The starting design is a nanobody (VHH) of 124 residues, modelled against an 8-oxo-dGTP diphosphatase from Gammaproteobacteria. It sits with CDR3 running along one of the target's strands and CDR2 resting on the side chains nearby. All structures and binding outcomes described here come from computation, not measurement.

Target sequence: MISECVSFLLIQDEQVLLEKRADDKASDPSLIAIPGGHIEPGESQLDTLIRELKEELDVIPDSHHYLCSLYHPTNELQLIHYYVIPSWTGQIKSLEAETVFWHEMQSAPIDVAADVVAVSEYFRVYSSL

Starting design: EVQLLESGGGEVQPGGSLRLSCAASGFTFSDYAMSWYRQAPGKQREWVSTIFKDGFTIYAESVKGRFTISRDNAKNTLYLQMSSLRAEDTAVYYCARLRTKGAVLDSVESVDVWGQGTLVTVKP

Predicted starting complex, target first:
Amino acid sequence: MISECVSFLLIQDEQVLLEKRADDKASDPSLIAIPGGHIEPGESQLDTLIRELKEELDVIPDSHHYLCSLYHPTNELQLIHYYVIPSWTGQIKSLEAETVFWHEMQSAPIDVAADVVAVSEYFRVYSSL
Amino acid sequence: EVQLLESGGGEVQPGGSLRLSCAASGFTFSDYAMSWYRQAPGKQREWVSTIFKDGFTIYAESVKGRFTISRDNAKNTLYLQMSSLRAEDTAVYYCARLRTKGAVLDSVESVDVWGQGTLVTVKP
């Protein structure tokens, strides 16, 4: 069974927002990852993006850009759609994760292999713009 | 009663070193991420470093490479080893227990228990 998810790269001053996942999460507990969530029945990727940004971080994206989609094997196979969020309205809160924090992308201590690839894709696409 | 008691502050010359300690009591220390924050005269309290339950550490850019956070769960103690101290490091340093969910490291709202603070003065 394939589960579809959206993850979002919030970018500020060459840093990306990471989360330390709560230890009671069903998948990837306690890992450091890019924030995101599952697409619910009837939602588009954009619907999910807006909902999850509000639910997890209490922000509204000012803009968004599709980056890539990657498979992530957990206890079930996930297909993760990654979006770049270069600006937003609201003050970031950590409403679901244990902690959120900014980190330099080049040395980001990401535990999730798909998220590492997504950061690499960001650099491939955005480093010459 | 939940308590965090800092010690180890004092005056030091530029380039010097200090080790701060924070004795924790009244809670299960190993269940919490712990942080140091600091507040210079006339400035807002700012995040310095965090150590998570699993030992992972993260630092503010201004102290990376100079400060080392550590914890001893057997002694319920948090440490901050400071080296290569500079005048801009002069501040009251606070031990902080982060709430178990909802922490944003550069926000003081992430802290559910503060220590009393210990003053570090780096002489001009």

Residues are numbered sequentially along each chain, not by an antibody scheme. In CDR3, the backbone of Gly102, Ala103 and Leu105 hydrogen-bonds to the target's backbone at Glu98 and Val100. In CDR2, Phe52, Phe56 and Ile58 cover a patch that includes the target's Lys20, Ile32, Thr99 and Phe101. The binder's Lys53, Asp54 and Lys101 form salt bridges with the target's Asp23, Lys20 and Asp24, respectively. Each trial is built on, and compared with, the best design so far, called the template.

Trial 1 combines Asp54→Tyr in CDR2 with Lys101→Leu in CDR3, replacing the partners of the target's Lys20 and Asp24. The predicted verdict is a severely impaired binder. The variant has no reliable placement on the target, plausibly because neutral side chains cannot maintain either salt bridge, although the two losses cannot be weighed separately. The starting design remains the template.

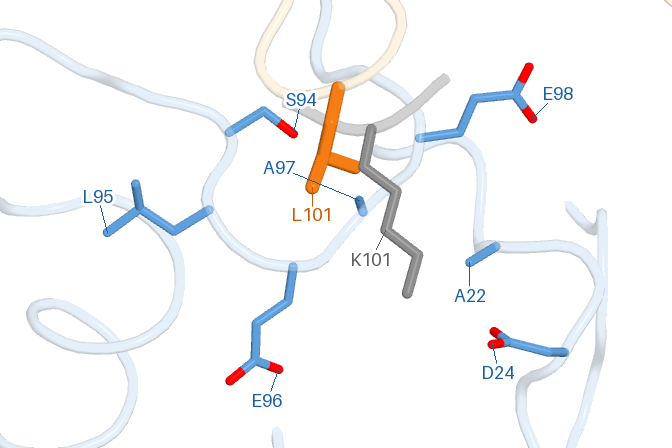
Lys101→Leu is shown near the target's Asp24, Glu96 and Glu98, with the old side chain gray, the new one orange and target residues blue. Dashes in these pictures mark polar contacts in a single prediction; the text counts only contacts that most of the models share.

Trial 2 makes Gly102→Gln and Asp106→Leu in CDR3, where the glycine bonds to the backbone of the target's Glu98 and the aspartate only grazes its Trp102. The computed effect is strongly unfavorable for binding. No dependable pose emerges, and neither mutation is kept. Glutamine may be too large for a place where the backbones meet, but the leucine could also be responsible.

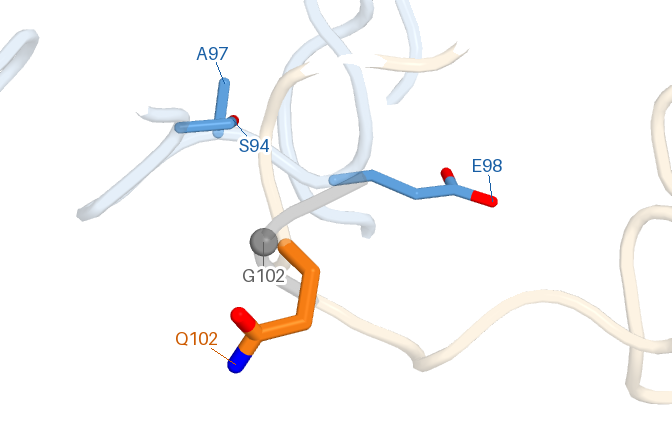
Gly102→Gln is shown with the variant laid onto the earlier design's pose, beside the target's Ser94, Ala97 and Glu98.

Trial 3 pairs Thr100→Lys with Asp106→Thr, at CDR3 positions that lightly touch the target's Glu98 and Trp102, respectively. Grafting these onto the template greatly loosens its predicted grip. The binding geometry becomes uncertain, a result that such marginal contacts do not explain, and the template stands.

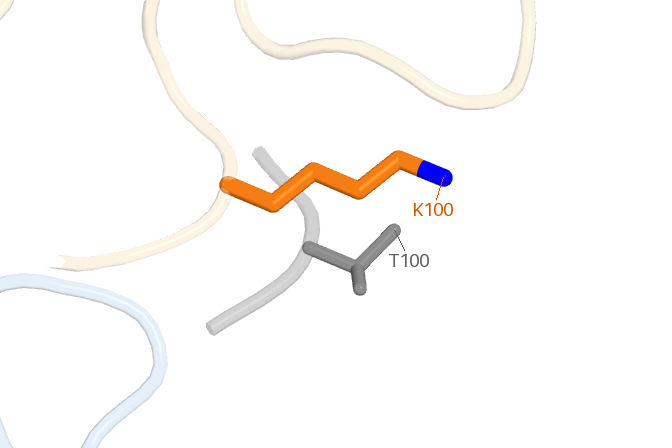
Thr100→Lys is shown alone, as no target residue is close enough to be drawn.

Trial 4 introduces Leu105→Ala in CDR3. The leucine lies against the target's Thr99 and Phe101, and its backbone bonds to that of Val100 between them. This mutation improves the predicted affinity. Alanine keeps the backbone bond but gives up the side-chain packing, and the binder's Ala103 also stops packing against Thr99. Meanwhile, the binder's Lys53 gains a salt bridge to the target's Glu98, and its Phe56 reaches the target's Phe101. The smaller residue may let CDR2 settle more closely while the backbone pairing holds. This variant becomes the template.

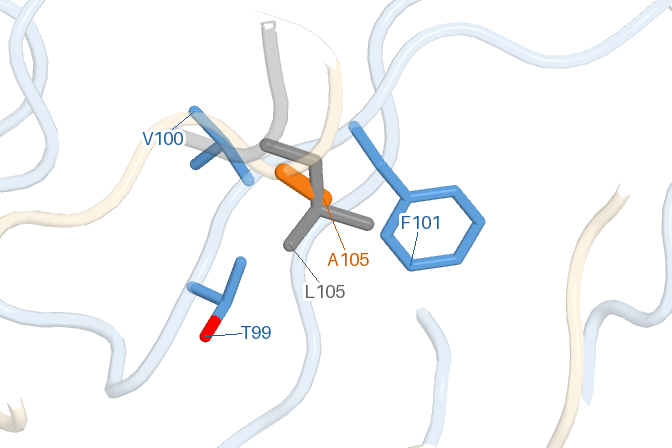
Leu105→Ala is shown beside the target's Thr99, Val100 and Phe101.

Trial 5 combines Phe52→Tyr in CDR2 with Ala103→Tyr in CDR3. The phenylalanine contacts the target's Lys20, Thr99 and Phe101, and the alanine shares a backbone hydrogen bond with its Val100. For this variant, the modelled strength of binding shrinks. Tyr52 retains Lys20 and Thr99 but loses Phe101, while Tyr103 exchanges the backbone bond for packing against the target's Gln91 and Lys93. The binder's Gly102 gains a backbone bond to the target's Ser94, but the salt bridge from Lys53 to Glu98 breaks. The new contacts apparently do not repay the losses, and both mutations are dropped.

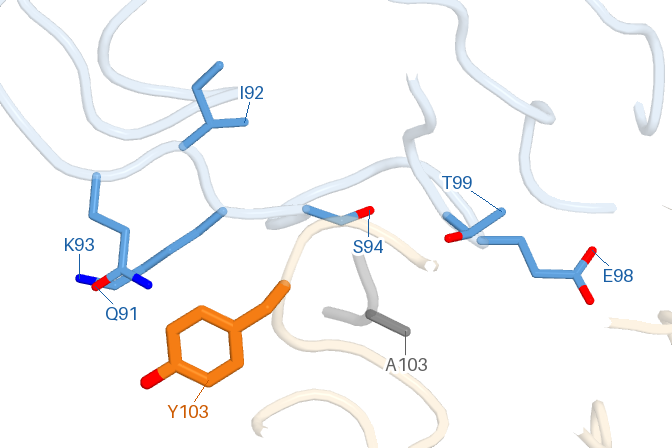
Ala103→Tyr is shown among the target's Gln91, Lys93, Ser94 and Thr99.

Trial 6 joins Phe52→Tyr to Val104→Ile in CDR3. The phenylalanine covers the same patch as before, and the valine sits against the target's Ile92, Lys93 and Val100. According to the model, the pair likely diminishes binding by a wide margin. The complex is no longer well defined, and the template is retained. Since the additions amount to a hydroxyl and a methyl group, at least one site may have little room to spare.

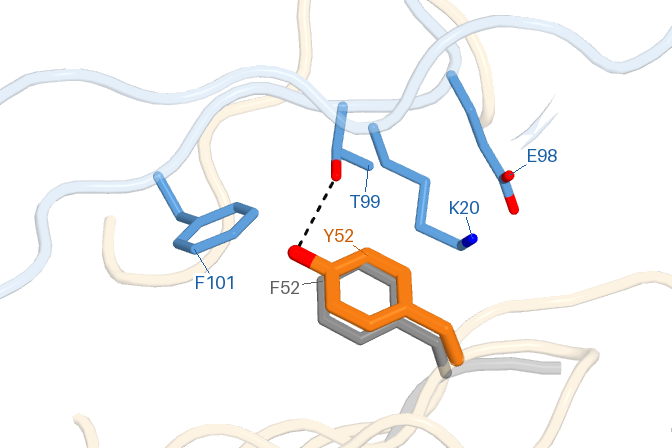
Phe52→Tyr is shown with the target's Lys20, Glu98, Thr99 and Phe101.

Trial 7 tests Phe52→Tyr with Asp106→Tyr, altering the ring over the target's Lys20, Thr99 and Phe101 and the aspartate that brushes its Trp102. The computed verdict is a much weaker binder, with no trustworthy pose, and it is not carried forward. Every variant containing Tyr52 has fared worse, which suggests that a hydroxyl is costly to bury here, although the mutation is never tested alone.

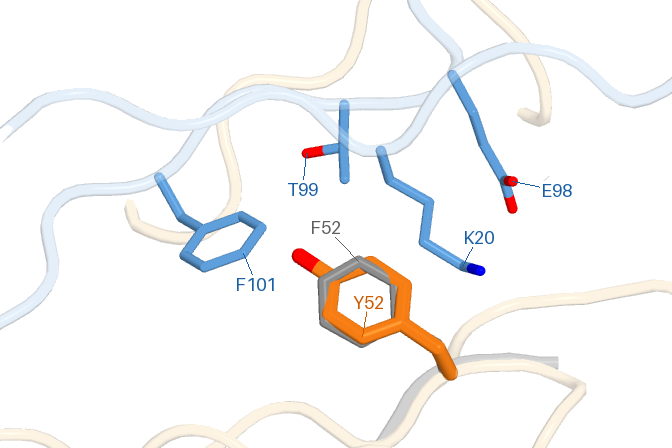
The target's Lys20, Glu98, Thr99 and Phe101 are drawn around Phe52→Tyr.

Trial 8 makes Phe56→Tyr and Ile58→Leu in CDR2. Both original residues touch the target's Phe101, and Phe56 also meets its Ile32 and Pro109. The predicted effect on binding is highly unfavorable. The variant cannot be positioned with confidence and is set aside. This nonpolar patch may be sensitive to added polarity, to altered branching, or to both.

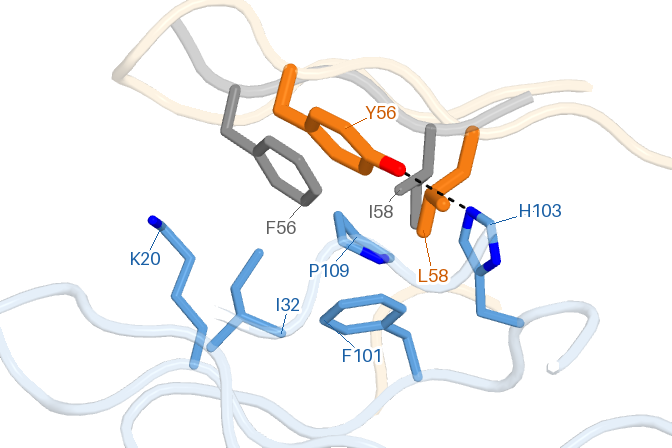
Phe56→Tyr and Ile58→Leu are shown near the target's Ile32, Phe101, His103 and Pro109.

Trial 9 combines Ala33→Phe in CDR1 with Phe52→Leu in CDR2. The alanine has no consistent target contact, whereas the phenylalanine rests on the target's Lys20, Thr99 and Phe101. Grafting the pair onto the template greatly improves its modelled grip. Phe33 now packs against the target's Glu98 and Thr99, and Leu52 keeps Lys20 and Thr99. New hydrogen bonds join the binder's Lys64 to the target's His103, and the backbone of its Gly102 and Ala103 to the target's Ser94 and Thr99. The gain comes even though the binder's Lys53 loses its salt bridges and its Phe56 leaves the target's Pro109. The smaller leucine may make room for the new ring, but neither mutation can be credited alone. Both enter the template.

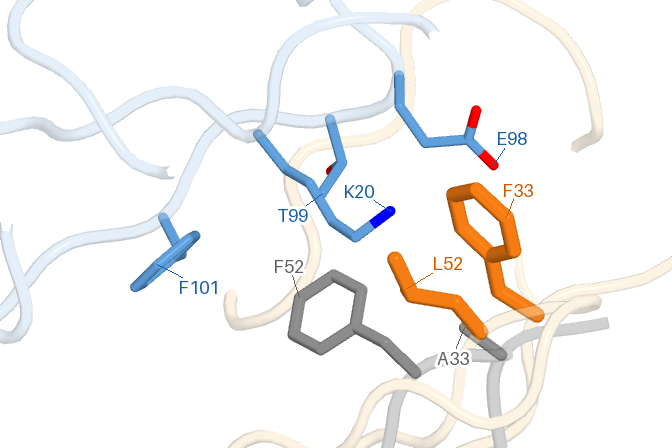
Phe52→Leu and Ala33→Phe are shown with the target's Lys20, Glu98, Thr99 and Phe101.

Trial 10 introduces Ile58→Tyr and Asp106→Trp. In the present template both residues contact the target's Phe101, and Asp106 also hydrogen-bonds to the backbone of its Trp102. These mutations sharply weaken the predicted affinity and are discarded. No clear binding mode remains, perhaps because large rings crowd Phe101 or because the aspartate's hydrogen bond is forfeited.

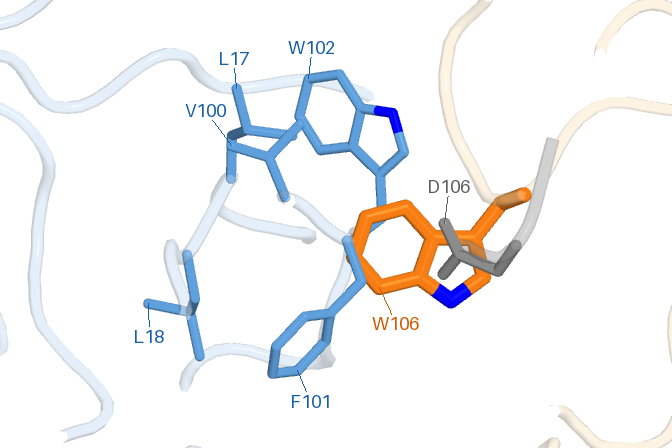
Asp106→Trp is shown with the variant laid onto the earlier design's pose, near the target's Val100, Phe101 and Trp102.

Trial 11 pairs Phe56→Tyr with Val104→Tyr. The phenylalanine lies on the target's Lys20 and Ile32, and the valine on its Ile92, Lys93 and Val100. For this variant, the computed strength of binding falls steeply. Its placement is unresolved, and the template is unchanged. Tyrosine may not fit the valine's niche, though Tyr56, also present in trial 8, may contribute.

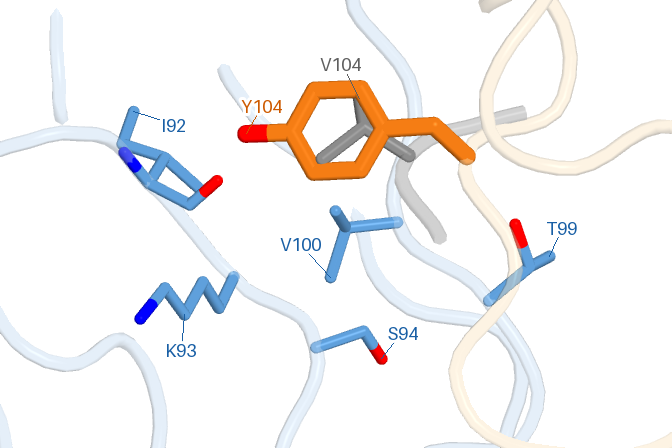
Val104→Tyr is shown among the target's Ile92, Lys93 and Val100.

Trial 12 makes Val104→Leu and Asp106→Arg, changing the valine beside the target's Ile92, Lys93 and Val100 and the aspartate bonded to its Trp102 backbone. The model indicates that binding is likely much diminished. It offers no convincing pose, and neither mutation is adopted. Both side chains grow longer and one reverses its charge, and either change could disturb the close approach of CDR3 to the strand.

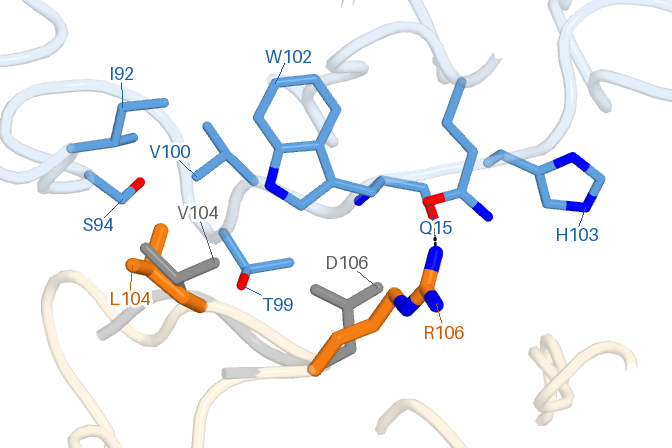
Val104→Leu and Asp106→Arg are shown near the target's Ile92, Val100, Trp102 and His103.

Trial 13 combines Gly102→Ala with Asp106→Asn. The glycine bonds to the backbone of the target's Ser94, while the aspartate contacts its Phe101 and bonds to its Trp102 backbone. The predicted verdict is an improved binder. These interactions all survive, and Ala102 adds packing against the target's Lys93, as Asn106 does against Trp102. Such modest changes seem to extend contact without disturbing the hydrogen bonds, although their separate contributions are unknown. Both are carried forward.

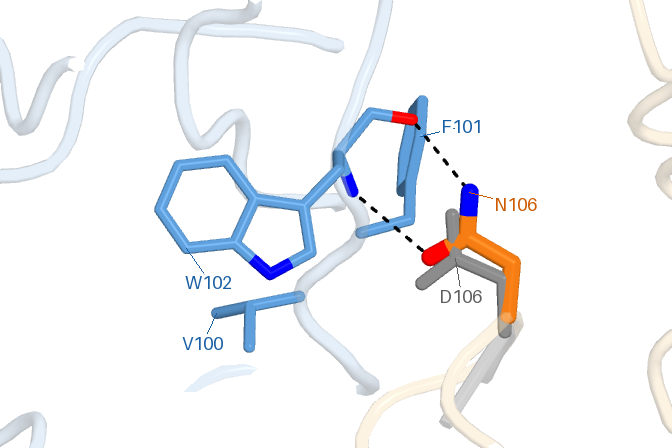
Asp106→Asn is shown beside the target's Val100, Phe101 and Trp102.

Trial 14 introduces Ala102→Gln and Ala105→Gly. The first alanine engages the target's Lys93 and Ser94, while the second rests on its Thr99 and makes backbone hydrogen bonds to Thr99 and Val100. The modelled effect is very unfavorable for binding. Gln102 only skims the target, and Gly105 holds no stable contact. Glutamine may again be too bulky, and glycine may leave the paired segment too flexible. The template keeps both alanines.

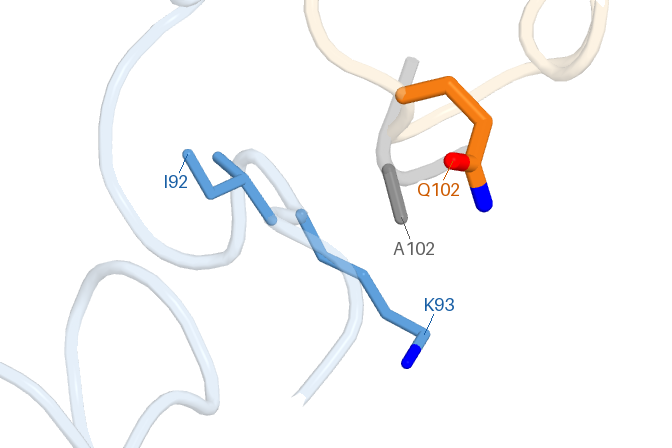
Ala102→Gln is shown with the old binder laid onto the new pose, next to the target's Ile92 and Lys93.

Trial 15 makes Asn106→Phe alone, replacing a residue that contacts the target's Phe101 and Trp102 and hydrogen-bonds to the latter's backbone. Grafting it onto the template markedly loosens the predicted grip, so asparagine stays. Phenylalanine touches the same aromatic residues but loses the hydrogen bond. Further along the loop, Ala102 parts from the target's Lys93 and Ser94, and Val104 shifts from the target's Ile92 to Lys93. The framework's Glu61 also comes near the like-charged Glu104 of the target. A large nonpolar residue here thus appears to unsettle contacts well beyond its own.

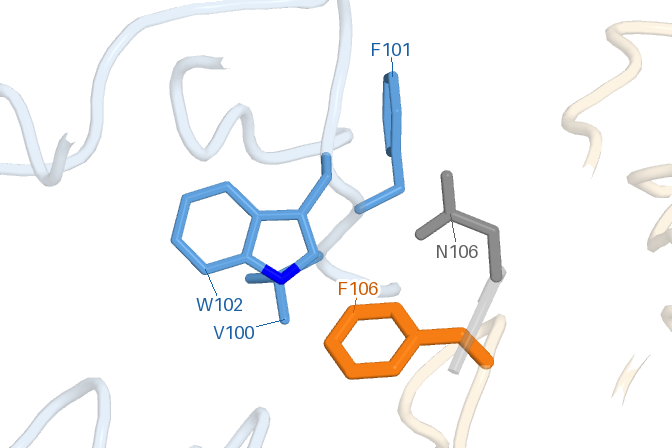
Asn106→Phe is shown beside the target's Val100, Phe101 and Trp102.

The best design overall is that of trial 13, which carries Ala33→Phe, Phe52→Leu, Gly102→Ala, Leu105→Ala and Asp106→Asn. It is predicted to bind far better than the starting design, and its interface is modelled with confidence.

Final design: EVQLLESGGGEVQPGGSLRLSCAASGFTFSDYFMSWYRQAPGKQREWVSTILKDGFTIYAESVKGRFTISRDNAKNTLYLQMSSLRAEDTAVYYCARLRTKAAVANSVESVDVWGQGTLVTVKP

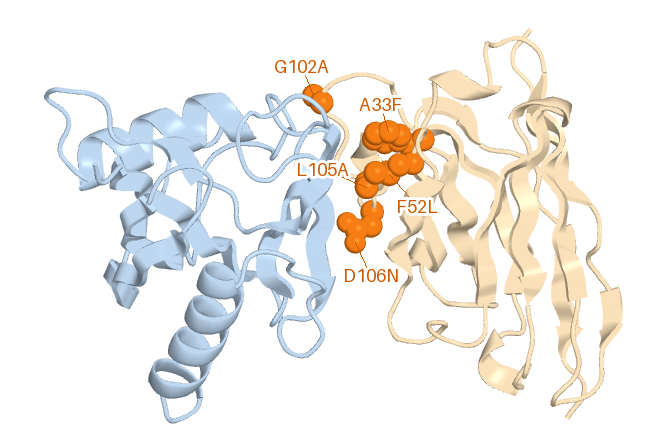
The whole final complex is shown with the target pale blue, the binder pale orange and the side chains that differ from the start as orange spheres.

Against this target, the predictions favor a compact CDR3 whose backbone can hydrogen-bond to the target's Ser94, Thr99 and Val100. The preferred binder has alanine at positions 102, 103 and 105, and valine at 104 against the target's Ile92 and Val100. At 106 it has asparagine, which combines packing with a hydrogen bond to the target's Trp102 backbone. Beside this segment, the predictions favor nonpolar cover, with the binder's Phe33 and Leu52 together over the target's Thr99, and its Phe56 and Ile58 over the target's Phe101. Polar support comes from the binder's Asp54 and Lys64, which meet the target's Lys20 and His103.

The predictions disfavor tyrosine at binder positions 52 and 56, glutamine at 102, enlargement of Val104, leucine or glycine at 105, and bulky or nonpolar residues at 106. Only the preferences for alanine over leucine at 105 and for asparagine over phenylalanine at 106 rest on single mutations; the others are inferred from paired changes and are less certain.